Target, a DUF357 domain-containing protein from Thermoplasmata archaeon M8B2D: MTKSQYDLIVAAVYDGKKLLESIKKQKTSLPAEYIRGMNFGIDLGTRALDMYADFLKGIGHSIIDDPERQN

Starting design, an 80-residue minibinder: SRLAEYVAEFILEFFDEINDIVTNGPVSRRTLTLLIVKGFLMLGIGVPVEEVEEEEEVDEEEEDELKDEVIEILRERLNR

Predicted structure:
Amino acid sequence: MTKSQYDLIVAAVYDGKKLLESIKKQKTSLPAEYIRGMNFGIDLGTRALDMYADFLKGIGHSIIDDPERQN
Amino acid sequence: SRLAEYVAEFILEFFDEINDIVTNGPVSRRTLTLLIVKGFLMLGIGVPVEEVEEEEEVDEEEEDELKDEVIEILRERLNR
């Protein structure tokens, strides 16, 4: 992928983290017993997105077109 | 753990899907953001209720270990 494509994905991940945190905050009125599984799912999804961001950062130098341009 | 493997496998599959989407045509930042949020919400919702209750009992120490385990699985999958 190109650097522009990689940067787009990273930017979308950042925006997605903010959106997920906003969704999590909007659910403040629900009873804990009804939303226990939902809170766990949203928390897991948020944590997994962080892991995905770290994963992208770890492999970004391997997948950006800089090696391809240096053919 | 089973949860760590579930999360790691999703991340690998999702990375491939997003890479394919981005390389196959123009996609807006907003569209990509919504796909990412939807994907990771669906991941979290897909965990069985039984595993949810187990994680809540043991949770804070296992949460740190979950991240470490997922990252280790990802590194193993990419190296092989």
């Amino acid at each position: 992928m190109t650097k522009s494509q990689y940067d787009l994905i990273v930017a979308a991940v950042y925006d997605g983290k903010k959106l997920l945190e906003s969704i999590k905050k909007q659910k403040t009125s629900l009873p804990a017993e009804y939303i226990r599984g939902m809170n766990f799912g949203i928390d897991l999804g948020t944590r997994a997105l962080d892991m995905y961001a770290d994963f992208l950062k770890g492999i970004g130098h391997s997948i950006i077109d800089d090696p391809e341009r240096q053919n | 753990s089973r949860l760590a493997e579930y999360v790691a496998e999703f991340i690998l599959e999702f990375f491939d899907e997003i890479n394919d989407i981005v390389t196959n045509g123009p996609v807006s930042r907003r569209t990509l953001t919504l796909l990412i949020v939807k994907g990771f919400l669906m991941l979290g919702i897909g965990v069985p209720v039984e595993e949810v209750e187990e994680e809540e009992e043991v949770d804070e120490e296992e949460e740190d270990e979950l991240k470490d385990e997922v990252i280790e699985i990802l590194r193993e999958r990419l190296n092989r």

The site was a largely helical, hydrophobic face of the target, where small residues such as A12, G16, G45 and A48 lay among the larger L20, L49, Y52 and F55. Target D15, R36 and R47 supplied charge. Binder helix 2 lay across this face, with further contacts from helices 1 and 3. All structures and binding outcomes described here were computed, and none was measured.

## Design 1

The variant combining T to S at position 23, R to Y at position 29 and F to K at position 40 was severely impaired in predicted binding. It could not be placed reliably on the target. In the starting design, binder F40 had rested against target G45, A48, L49 and Y52, binder R29 had formed a salt bridge with target D15, and binder T23 had made little contact. Burying a lysine in the nonpolar patch was a plausible cause, although the replacements were not separated. The starting design remained the current lead.

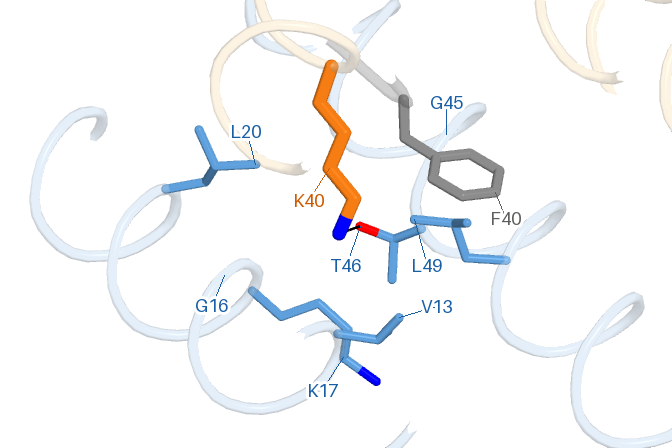
F to K at position 40 near target G45 and L49, with the old side chain gray, the new one orange and target residues blue. Throughout, dashed lines are the polar contacts of just the one model drawn; some don't hold up in repeat predictions, and the text doesn't count them.

## Design 2

With E to K at position 63 in place, predicted binding stayed about level. Both side chains lay against target R47 from helix 3, and the variant added a backbone hydrogen bond to it. Charge at this position seemed to matter little in this pose, and the replacement was not kept.

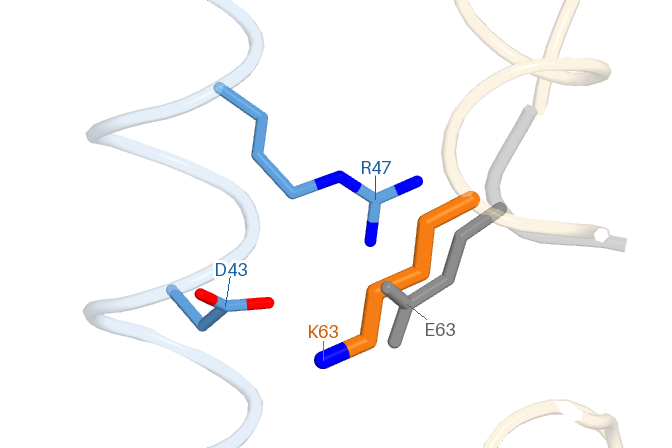
E to K at position 63, beside target D43 and R47.

## Design 3

Together, T to L at position 23, L to W at position 66 and V to K at position 70 hurt predicted binding. Binder L66 and V70 in helix 3 had both touched target M51, whereas neither new residue held a stable contact. Position 23 remained marginal. The bulky ring and the charge may have disturbed the seating of helix 3, and the current lead was retained.

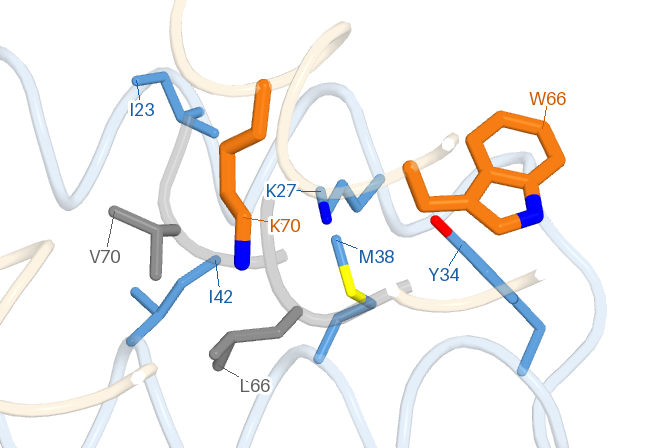
L to W at position 66 and V to K at position 70, with the old binder overlaid on the new pose and target Y34, M38 and I42 drawn.

## Design 4

R to H at position 29 was predicted to be favorable for binding. In helix 2, the arginine had touched target L8 and A11 and paired with D15. Histidine exchanged that salt bridge for a hydrogen bond and lay against target L8, A11, A12 and D15, suggesting that a compact polar ring suited this surface.

The pose also shifted. Binder I11 moved from target M51, Y52 and F55 to L44, and binder F15 reached target A48, so the benefit may have extended beyond the local contacts. This design became the current lead.

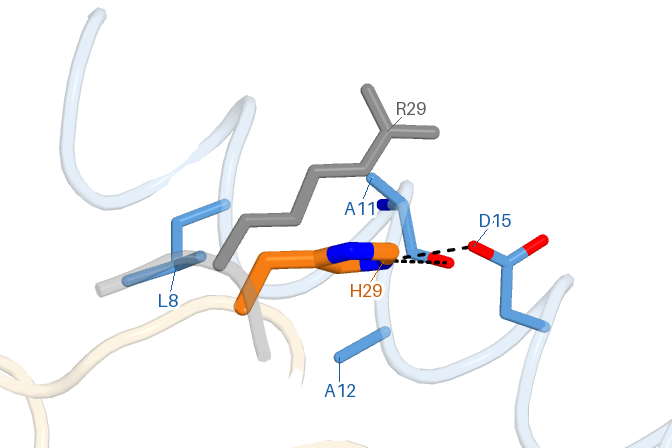
R to H at position 29, with target L8, A11, A12 and D15.

## Design 5

Introducing L to F at position 32, I to V at position 45 and E to K at position 60 gave much looser predicted binding. Binder F32 met the same target residues as leucine had, L8, I9 and A12. The shorter V45 kept target Y34 but lost M38, and K60 lost a faint contact with target R36. Binder I18, H29 and I36 also lost contacts, consistent with the larger ring holding its neighbors away from the target, though no single cause was isolated. The replacements were dropped.

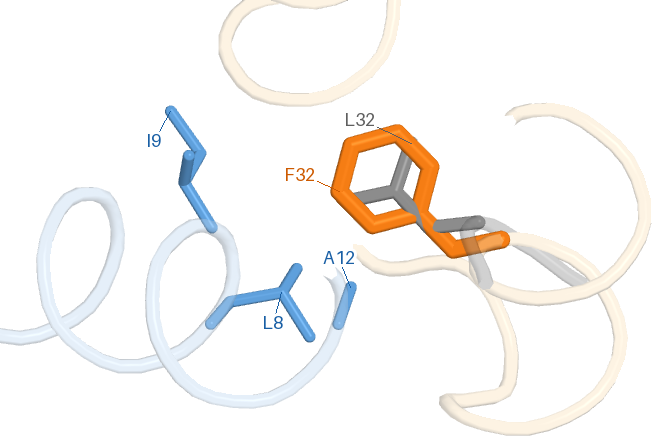
L to F at position 32, with target L8, I9 and A12.

## Design 6

The pairing of I to Q at position 45 with P to L at position 48 boosted predicted affinity. Isoleucine had touched target Y34 and M38, while glutamine lay against Y34 and G37 and formed a hydrogen bond to the Y34 backbone. Proline had only grazed target G37, while leucine settled against R36 and G37. The hydrogen bond, the added packing and the removal of a proline from helix 2 could each have contributed. Both replacements entered the current lead.

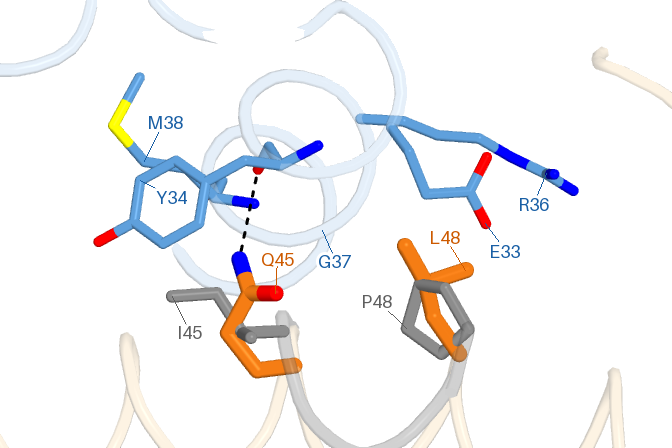
I to Q at position 45 and P to L at position 48, with target Y34, R36, G37 and M38.

## Design 7

The variant carrying L to K at position 43 and Q to F at position 45 was impaired in modelled binding. Lysine lost the light contact that leucine had made with target L44. Phenylalanine still touched target Y34, but its side chain could not hydrogen-bond to the backbone. The result was consistent with a useful role for the glutamine amide, although the new charge may also have been costly. Neither replacement was kept.

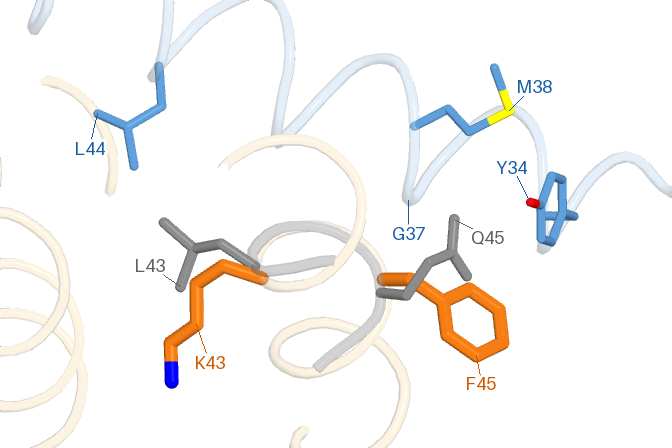
Q to F at position 45 and L to K at position 43, with target Y34, G37, M38 and L44.

## Design 8

With V to E at position 37 in place, predicted binding fell sharply, and no dependable pose emerged. The valine in helix 2 had fitted against target G16, L19 and L20. A carboxylate there would probably have had to shed water without finding a compensating partner. The current lead kept valine.

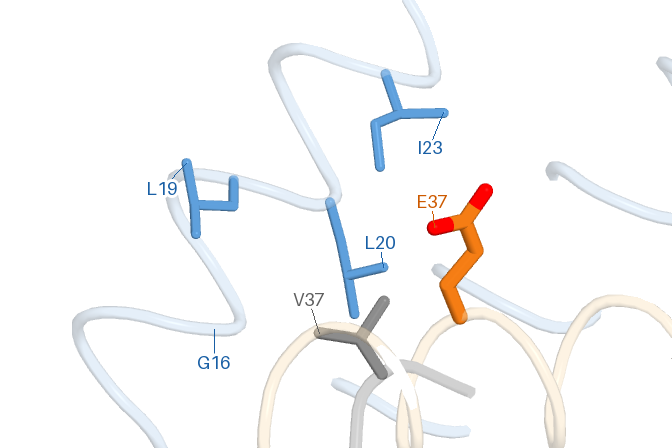
V to E at position 37, with target G16, L19, L20 and I23.

## Design 9

Combining V to L at position 22, V to L at position 70 and R to W at position 77 hurt predicted binding badly. Binder V22 had touched target Q5, L8 and I9, binder V70 had touched target L44, and binder R77 had lacked a consistent partner. Larger side chains may have crowded the valine sites, but the variant's placement was too uncertain to show this. It was set aside.

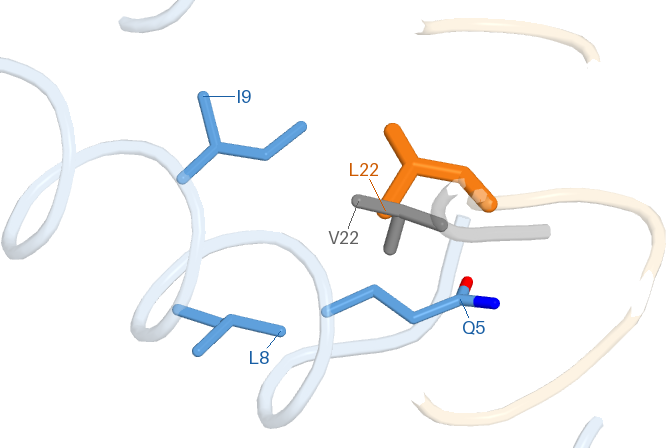
V to L at position 22, with target Q5, L8 and I9.

## Design 10

E to D at position 60 had essentially no predicted effect on binding. The replacement shortened a helix 3 side chain while preserving its charge, and neither form engaged the target consistently. The current lead was unchanged.

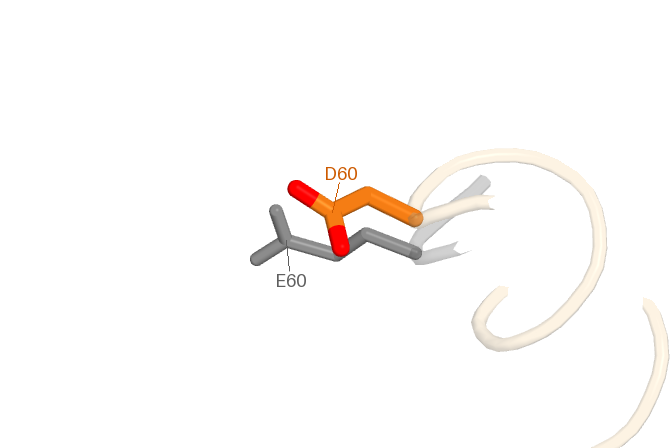
E to D at position 60, with no target residue near enough to be drawn.

## Design 11

Introducing N to V at position 19, T to V at position 33 and E to D at position 60 gave tighter predicted binding. At position 33, exchanging a hydroxyl for a methyl group preserved contact with target D15 and added A12, plausibly a better nonpolar match. At position 19, a hydrogen bond to target Y52 gave way to glancing contacts with I9 and Y52. Binder H29 also lost contact with target L8 and A12.

Because D60 alone had been neutral, the gain probably came from one or both valines. All three replacements were carried into the current lead.

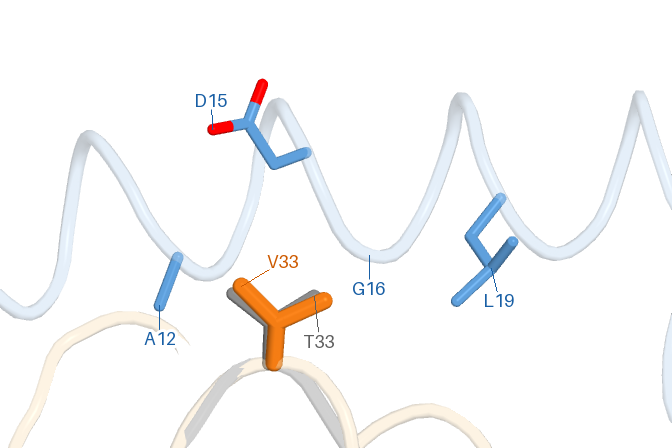
T to V at position 33, with target A12, D15, G16 and L19.

## Design 12

The replacement of E to L at position 63 severely compromised predicted affinity. In the current lead, the glutamate touched target F40 and formed a salt bridge with target R36. Leucine instead met target L44 and R47, and the pose shifted, returning binder I11 to target M51, Y52 and F55.

Lysine had been tolerated here in design 2, when E63 had no such salt bridge. The glutamate therefore appeared to have become an anchor in the newer pose, and it was retained.

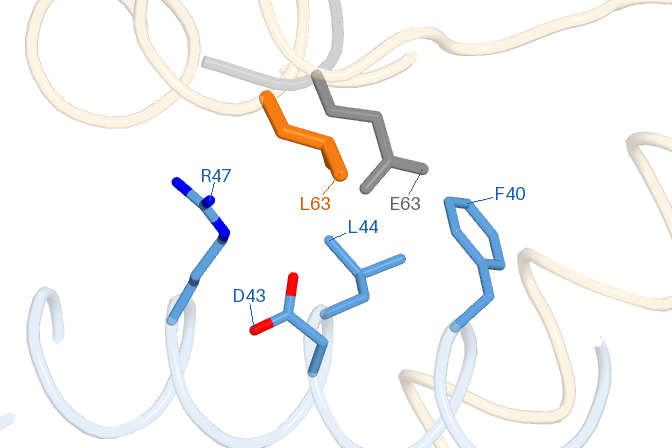
E to L at position 63, with the old binder overlaid on the new pose and target F40, D43, L44 and R47 drawn.

## Design 13

The variant with L to F at position 32 alone was impaired in predicted binding. Leucine had touched target L8 and A12, and phenylalanine added I9, so the contacts did not explain the decline. A poorer fit of the rigid ring would be consistent with both this result and design 5. Leucine stayed.

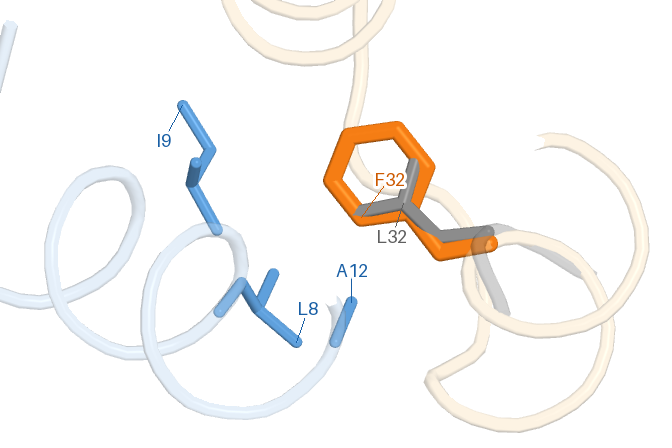
L to F at position 32, beside target L8, I9 and A12.

## Design 14

With D to T at position 59, K to A at position 67 and I to L at position 71 in place, computed binding stayed about level. Alanine kept contact with target F40 but lost L44 and the salt bridge to D43. Loop position 59 still only brushed target R36, and position 71 kept its partners. The K67 salt bridge thus seemed dispensable in this combination. The current lead was retained.

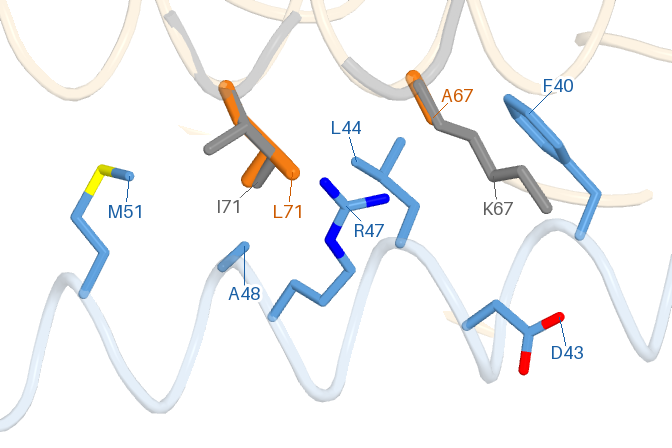
I to L at position 71 and K to A at position 67, with target F40, D43, L44, R47 and M51.

## Design 15

On its own, I to L at position 71 did not appreciably change predicted binding. Both isomers rested on target L44, R47, A48 and M51, suggesting that this patch accepted either branching pattern. The replacement was not adopted.

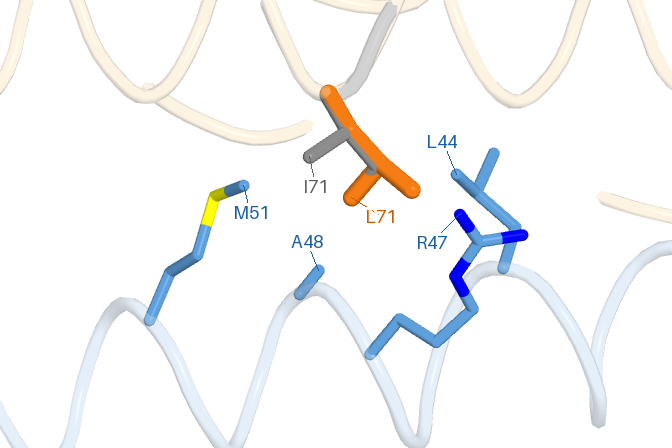
I to L at position 71, with target L44, R47, A48 and M51.

## Design 16

D to P at position 68 was predicted to be strongly unfavorable for binding, and it yielded no reliable complex. The replacement removed a salt bridge with target R47 and put proline, which lacks a backbone amide hydrogen, into helix 3. Either the lost charge pair or a distorted helix could have been responsible. Aspartate was kept.

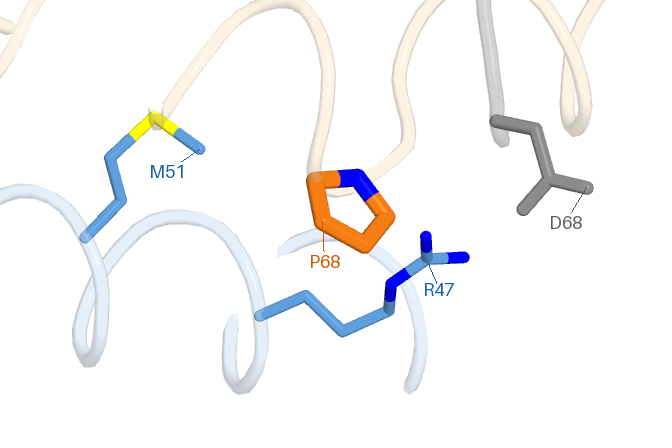
D to P at position 68, with the variant overlaid on the earlier pose beside target R47 and M51.

## Final design and target preferences

The best design overall was design 11: SRLAEYVAEFILEFFDEIVDIVTNGPVSHRTLVLLIVKGFLMLGQGVLVEEVEEEEEVDDEEEDELKDEVIEILRERLNR

It carried V19, H29, V33, Q45, L48 and D60 as replacements. Its interface was modelled with confidence, and it was predicted to bind far better than the starting design.

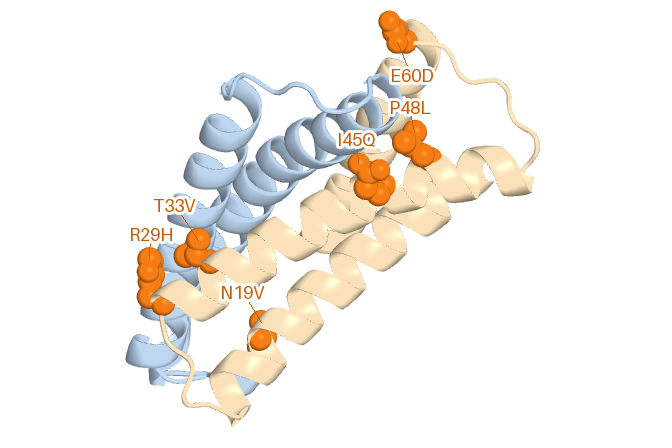
The final complex, with the target pale blue, the binder pale orange and side chains that differ from the start shown as orange spheres.

The predictions favored a nonpolar face on binder helix 2, formed by L32, V33, I36, V37, F40 and L41. It was supported by I11, F15 and V22 in helix 1, and by V70 and either isoleucine or leucine at position 71 in helix 3. Around this face, they favored polar side chains with specific partners: binder H29 with target D15, binder E63 with target R36 and, less certainly, binder D68 with target R47. Binder Q45 and L48 were favored as a pair near target Y34 and G37.

The predictions disfavored an acid at position 37, phenylalanine at position 32, proline at position 68 and leucine in place of the salt-bridging E63. Evidence from combined replacements also cautioned against lysine at position 40 and larger side chains at positions 22 and 70.